A glutamate on a helix lies at the center of this binding site, with small and nonpolar side chains around it. The target is UPF0125 protein H8F01_17980 from Gammaproteobacteria, possibly a single domain of it, and the binder is a nanobody. All structures and binding outcomes here come from computer modelling rather than measurement.

Target sequence: MADRMTVEVVYATPAQRWLREVSLPVGSTVAEAIEASGLAREVPGLVVDPARLGVFSRKVTPDQLVGEGDRVEIYRPLMLDPKEARRRRAHEG

Starting nanobody: QVQLAETGGGLVQPGGARTLSCAASESSGGIGIMGWYRQAPGKPRELVAEIFSSGATDYGDSLKGRFTISRDNAANTVNLQMNNLAPEDTALYYCNAFQWAGGRLTEYWGQGTQVTVSS

Computed backbone of the complex, before any changes:
């Protein structure tokens, strides 16, 4: 029996939160936790920015390993409104 | 853009065996978990098997050890060996893969390949 661990994956907006508990093989990465969580298929319009991930408020990369009891946090993209993002680039350019 | 190409479906007699194969097209890397799901008429799609890049595997609860998943990471190919097939295994079988590319996580699905186990 392969060693397994349990992690949580969370994504939150002001309107709603998604929390998923995932069972993963030991040696799994942040990326694999997010993949296994099902959030990519369950959250309409989810964009998972590899620069906007955390574990217990510490910034992490997709390749980092997760451990038993970790909570992987998918932070909202800095640019949640494409119209606002385009406006800022045009103004600054 | 990843495309998943499934092969190996068809008609099989009870007790028979089949190998499904799925290859991810023209990927510049970043392929993560690959797997197989199935959907029988009138039922929800269910996990059959998934395999992590490390080679670790998970199987759906109802398969009773009859199925084995494997992958070739260099070819981005996943195979599902199905043994001792029964009519309840009749379903459309879908290949599934995740890719991290261009700053995004994208989930891809194949078109599905039908496996029909006749009584």

Residues are numbered sequentially along each chain, without an antibody numbering scheme. The central glutamate is target E35, approached by binder I33 from CDR1 and by F98, W100 and L105 from CDR3. To one side, binder F52 in CDR2 covers target L24, P25 and E32. Binder D58 and E107 form salt bridges with target R4 and R41, respectively. The starting design is the first lead, and each variant is built on the current lead and compared with it.

## Variant 1: F52→L

In silico, the F52→L variant's affinity declines sharply. The binder's phenylalanine lies against target L24, P25 and E32, whereas leucine yields no reliable model of the complex. Both are hydrophobic, so the ring's size or flatness may matter.

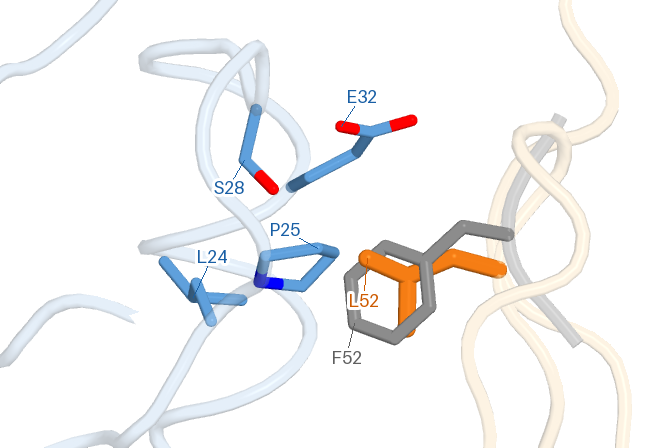
F52→L beside target L24, P25, S28 and E32, with the old side chain gray, the new one orange and target residues blue. These views use one predicted model apiece and draw its polar contacts as dashes; the text goes by what most predictions agree on, which may be fewer bonds.

## Variant 2: N96→T and F98→L

Together, N96→T and F98→L are predicted to impair binding severely. In CDR3, N96 only grazes target R41, while F98 rests on target E35. The variant cannot be positioned with confidence, and the effects of its mutations cannot be separated.

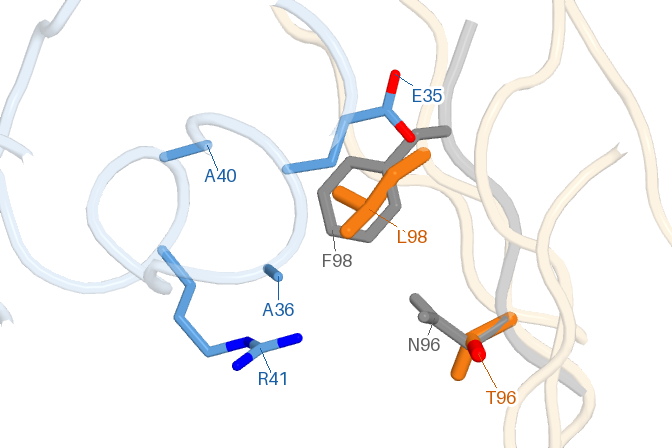
N96→T and F98→L, laid onto the earlier pose, near target E35, A36, A40 and R41.

## Variant 3: D58→E and E107→G

Benchmarked against the current lead, the D58→E and E107→G variant ranks lower for predicted binding. Glutamate at 58 keeps the salt bridge to target R4, but glycine at 107 gives up both charge pairing and packing with target R41. Binder N96, F98 and W109 engage that arginine instead, while W100 leaves target I34. The missing side chain at 107 is a plausible cause, though it is not tested alone.

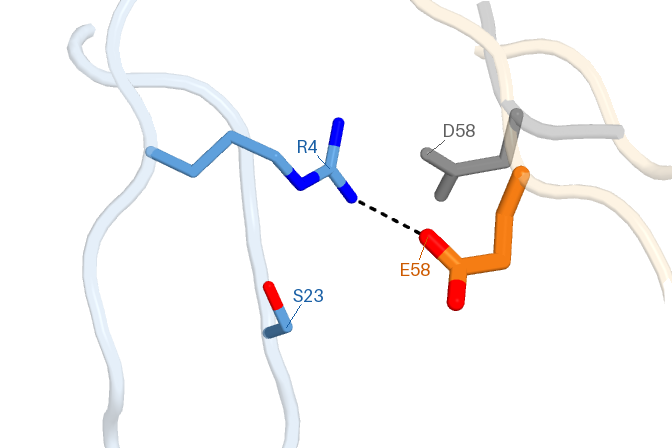
D58→E near target R4 and S23.

## Variant 4: F52→V

The F52→V variant is expected to lose much of its affinity. No dependable binding arrangement emerges. Short, branched valine probably cannot span target L24, P25 and E32 as the ring does.

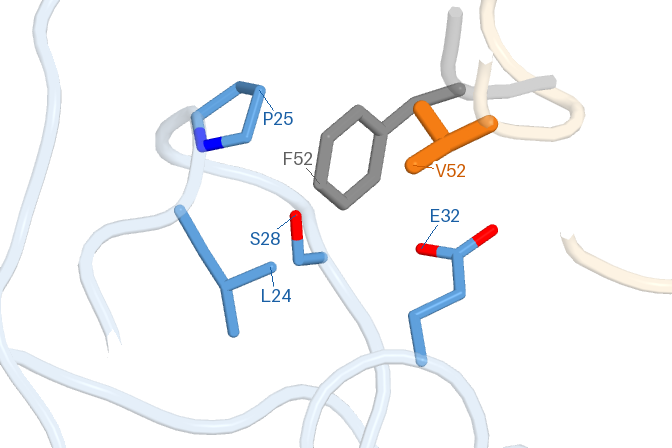
F52→V near target L24, P25, S28 and E32.

## Variant 5: I31→L

Predicted binding after I31→L is stronger. Neither side chain at this CDR1 position touches the target consistently, so contacts do not explain the gain. An effect on loop shape is possible. This variant becomes the current lead, and L31 is carried forward.

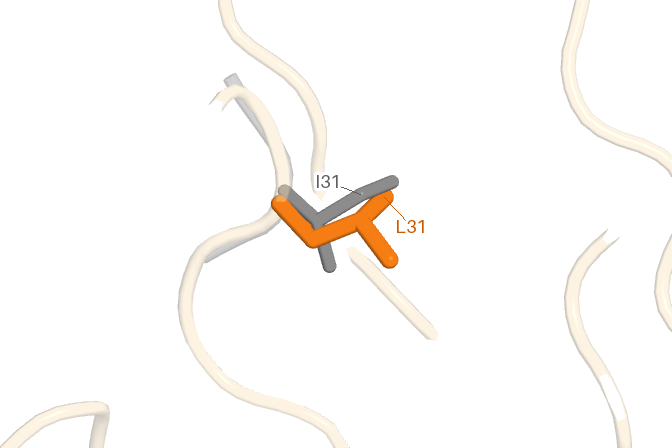
I31→L, with no target residue close enough to be drawn.

## Variant 6: R104→Y

The computed verdict on R104→Y is greatly reduced binding. The CDR3 arginine leans on V47 in a target loop, and with tyrosine the complex is no longer modelled confidently. A flexible, positively charged chain may suit this spot better than a rigid ring.

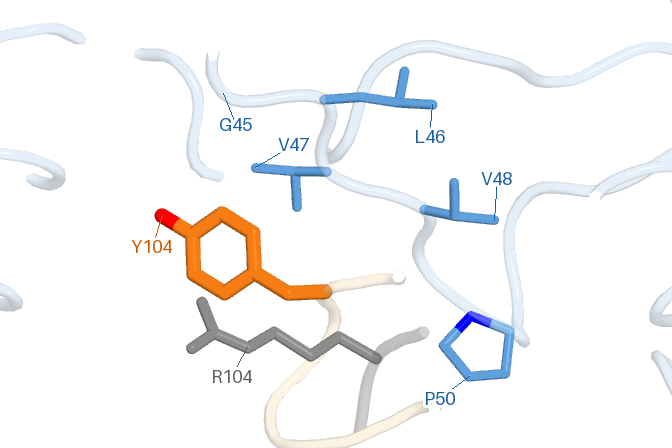
R104→Y near target G45, L46, V47, V48 and P50.

## Variant 7: L105→Y

In silico, affinity falls steeply with L105→Y. In CDR3, leucine sits against target E35 and V48, and its backbone hydrogen-bonds to that of V48. Tyrosine also reaches target I34 and A40, and binder W100 gains contact with target L53, but the backbone bond disappears. The larger ring may push the two backbones out of alignment.

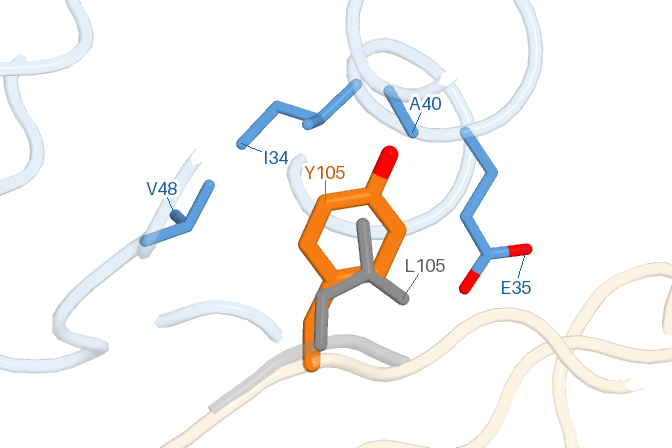
L105→Y among target I34, E35, A40 and V48.

## Variant 8: G32→N and G103→T

Combining G32→N with G103→T impairs modelled binding heavily. G32 in CDR1 skims target E35, and G103 in CDR3 skims target V48, D49 and P50. The variant's placement is uncertain. Glycine permits close approaches and unusual backbone angles, and either substitution could remove that freedom.

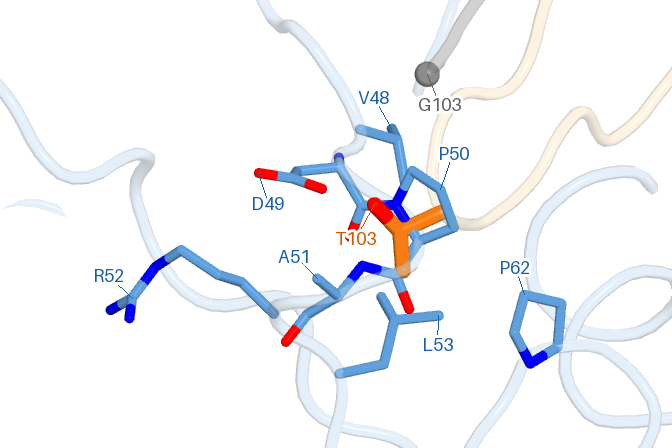
G103→T, laid onto the earlier pose, near target V48, D49, P50 and P62.

## Variant 9: G32→K

Against the current lead, G32→K ranks far lower for predicted binding. Lysine might seem a natural partner for nearby target E35, yet no trustworthy complex results. This isolated change suggests that binder position 32 needs glycine's smallness or flexibility more than a complementary charge.

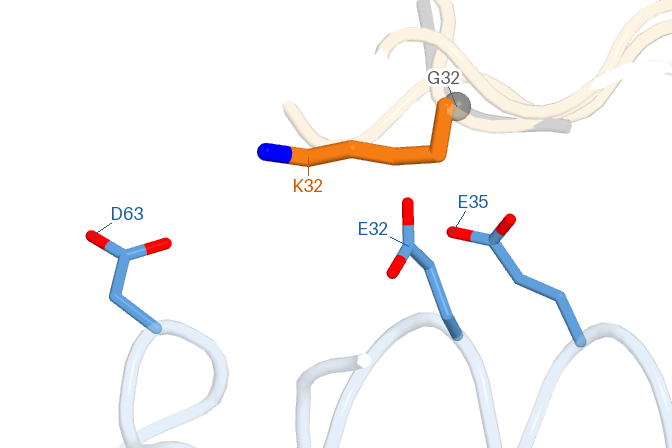
G32→K, laid onto the earlier pose, near target E32, E35 and D63.

## Variant 10: F52→N

The F52→N variant is predicted to lose substantial affinity. Asparagine touches and hydrogen-bonds to target E32 but abandons target L24 and P25, and binder S53 loses a hydrogen bond to E32. The new polar contact appears to be a poor exchange for covering the nonpolar patch.

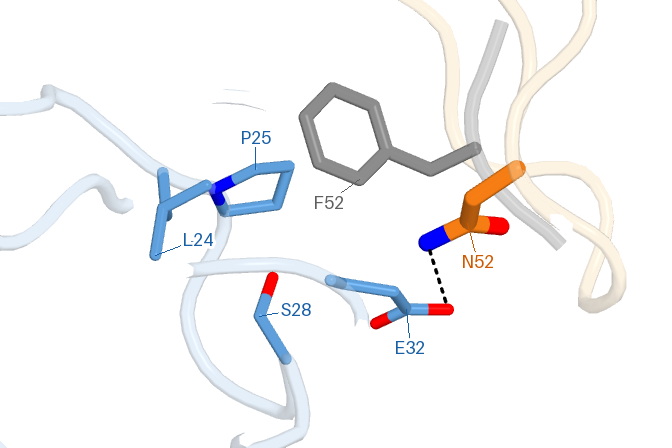
F52→N near target L24, P25, S28 and E32.

## Variant 11: F98→P

Modelled binding after F98→P is much weaker. Proline still meets target E35, so the contacts offer little explanation. It restricts the backbone and lacks an amide hydrogen, which may disturb the base of CDR3.

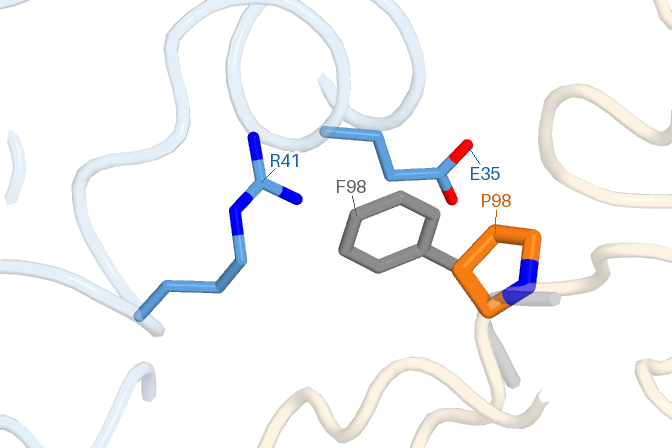
F98→P near target E35 and R41.

## Variant 12: S53→R and R104→K

The computed verdict on S53→R with R104→K is improved binding. In CDR2, serine's hydrogen bonds to target E32 give way to a glancing contact from arginine, while lysine at 104 preserves the contact with target V47. These changes do not account for the gain. Extra positive charge near the acidic helix could help, but neither mutation can be credited alone. Both are carried forward with L31 in the current lead.

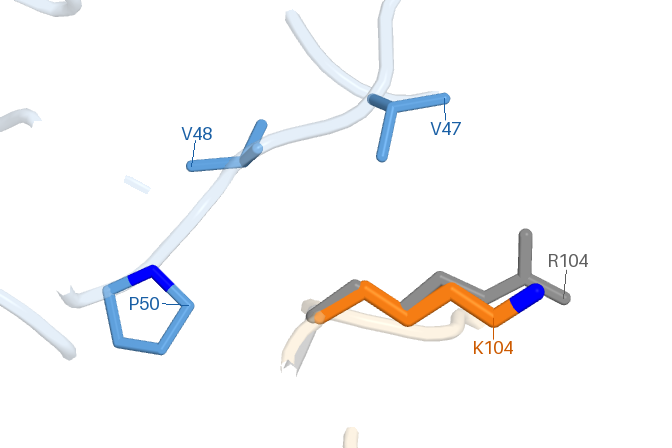
R104→K near target V47, V48 and P50.

## Variant 13: F52→Y and L105→R

In silico, the affinity of the F52→Y and L105→R variant drops markedly. Tyrosine retains phenylalanine's contacts, and binder R53 gains a backbone hydrogen bond to target E32. Arginine at 105 keeps its packing and backbone bond with target V48 but loses target E35, despite their opposite charges. That loss points tentatively to position 105.

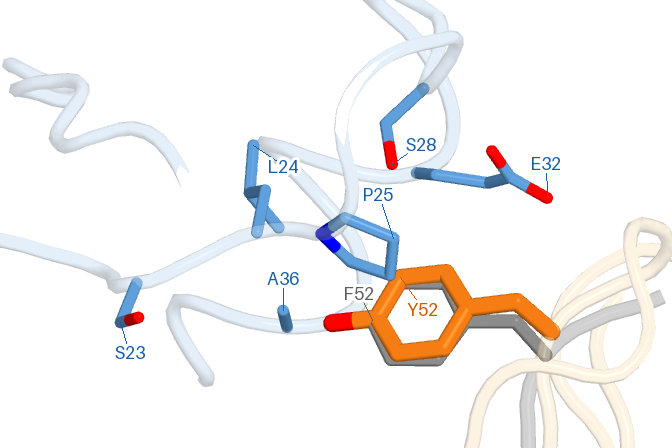
F52→Y near target L24, P25, E32 and A36.

## Variant 14: F52→Y and D58→N

Pairing F52→Y with D58→N leaves predicted binding about where it was. Tyrosine again covers target L24, P25 and E32, while neutral asparagine gives up the salt bridge to target R4. Binder Y37 also loses a hydrogen bond to target R41, and L105 its packing with target V48. Unless the mutations offset each other, tyrosine is tolerated and the R4 bridge is dispensable, making L105→R the likelier problem in variant 13. The current lead stays.

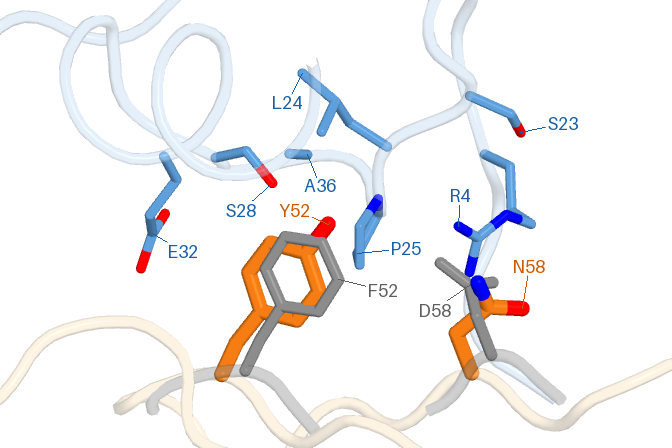
F52→Y and D58→N near target R4, L24, P25 and E32.

## Variant 15: F98→H

Compared with the current lead, F98→H ranks about equally for predicted binding. Histidine rests on target E35 as phenylalanine does, although binder L105 loses its packing with target V48. A flat ring, even a polar one, seems sufficient at 98. The mutation is not kept.

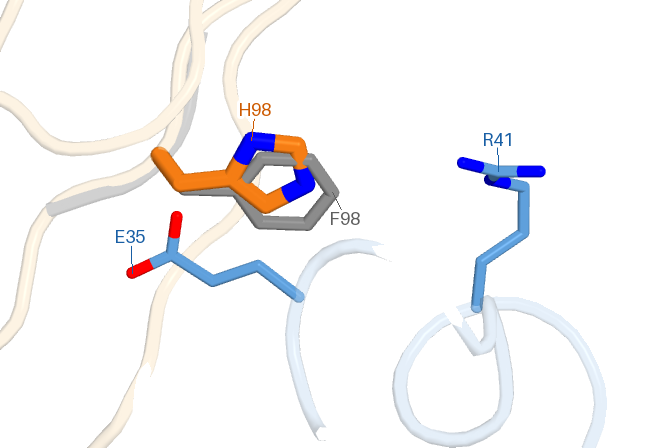
F98→H near target E35 and R41.

## Variant 16: F52→L and F98→L

With F52→L and F98→L, the nanobody is expected to lose considerable affinity. L98 still touches target E35, but L52 only brushes its surroundings. Binder I33 leaves target A36, and L105 loses both target E35 and the backbone bond to target V48. Since F52→L is damaging alone, this says little about leucine at 98.

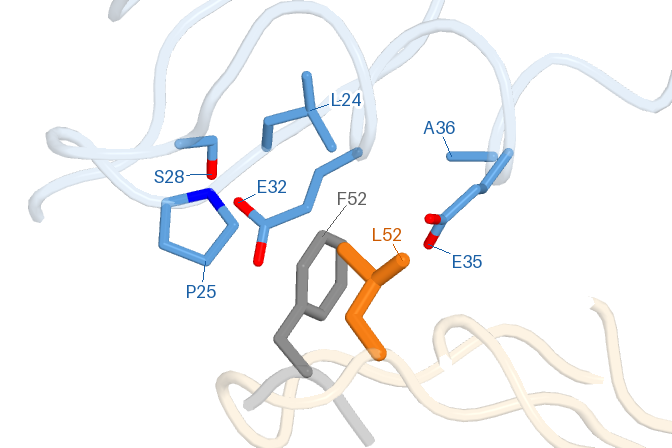
F52→L near target L24, P25, E32, E35 and A36.

## Variant 17: F52→M and K104→R

Computed binding after F52→M and K104→R is far weaker. Methionine reaches target P25 and E32 but misses L24, while the restored arginine still contacts target V47. Losing the ring fits the other results at 52, although the reversion at 104 may contribute.

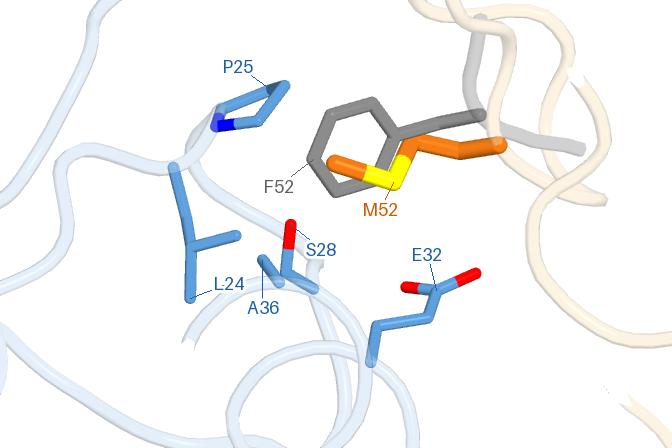
F52→M near target L24, P25, E32 and A36.

## Variant 18: E107→W

The modelled verdict on E107→W is essentially unchanged binding. Tryptophan forfeits the salt bridge but lies against target A40 and R41. Binder N96 gains a hydrogen bond to R41, while L105 loses its packing with target V48. Aromatic rings can stack on arginine, which may compensate for the lost charge pair. The current lead keeps E107.

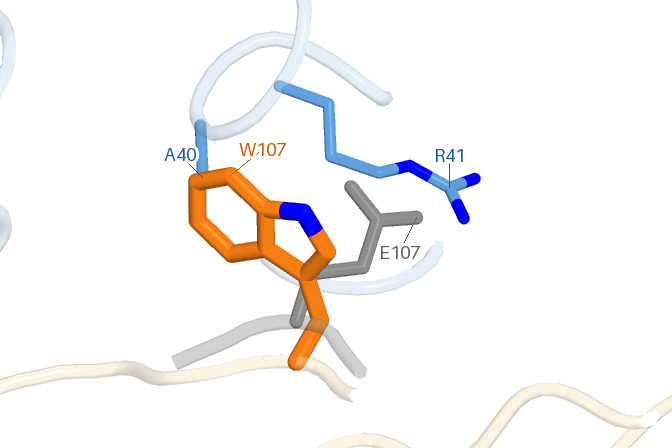
E107→W near target A40 and R41.

## Variant 19: A56→R and N96→Y

In silico, A56→R with N96→Y lowers affinity. The CDR2 arginine keeps alanine's contact with target P25, and adds a hydrogen bond to the backbone of target G27 and a salt bridge to target E32. Y96, like asparagine, scarcely reaches target R41. Binder W100 gains packing with target E35, while E107 loses its packing with R41. Either mutation could be responsible, and the added polar contacts do not rescue the pair.

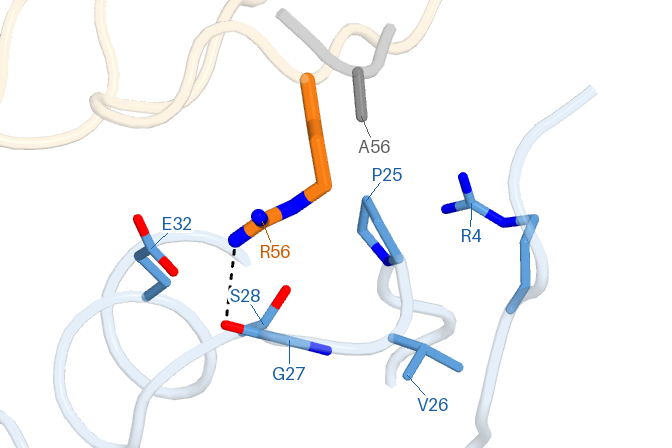
A56→R near target R4, P25, G27 and E32.

## What the target asks of a binder

The best design is variant 12, carrying I31→L, S53→R and R104→K. It is predicted to bind far better than the starting nanobody, with a confidently modelled interface.

Final nanobody: QVQLAETGGGLVQPGGARTLSCAASESSGGLGIMGWYRQAPGKPRELVAEIFRSGATDYGDSLKGRFTISRDNAANTVNLQMNNLAPEDTALYYCNAFQWAGGKLTEYWGQGTQVTVSS

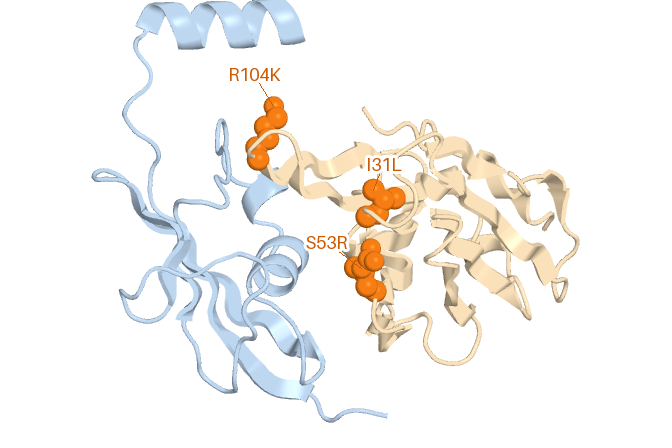
The final complex, with the target pale blue, the binder pale orange and side chains that differ from the start as orange spheres.

The predictions favor an aromatic ring at binder position 52, phenylalanine or probably tyrosine, over target L24, P25 and E32. Around target E35, they favor phenylalanine or histidine at 98 and leucine at 105, whose backbone pairs with target V48. Binder I33 and W100 hydrogen-bond to E35 and cover neighboring nonpolar residues, but neither is varied, so their importance is inferred from structure alone.

At the edges, lysine or arginine at binder 104 suits target V47, and target R41 accepts either glutamate or tryptophan at 107. The salt bridge to target R4 appears optional. Binder L31, and R53 together with K104, are favored for reasons the contacts leave unclear.

The models argue against nonaromatic residues at 52, proline at 98, tyrosine at 104 or 105, and probably arginine at 105. Glycine is best retained at 32 and, less certainly, at 103. On this surface, preserving the close fit around the helix appears to matter more than adding contacts or opposite charges.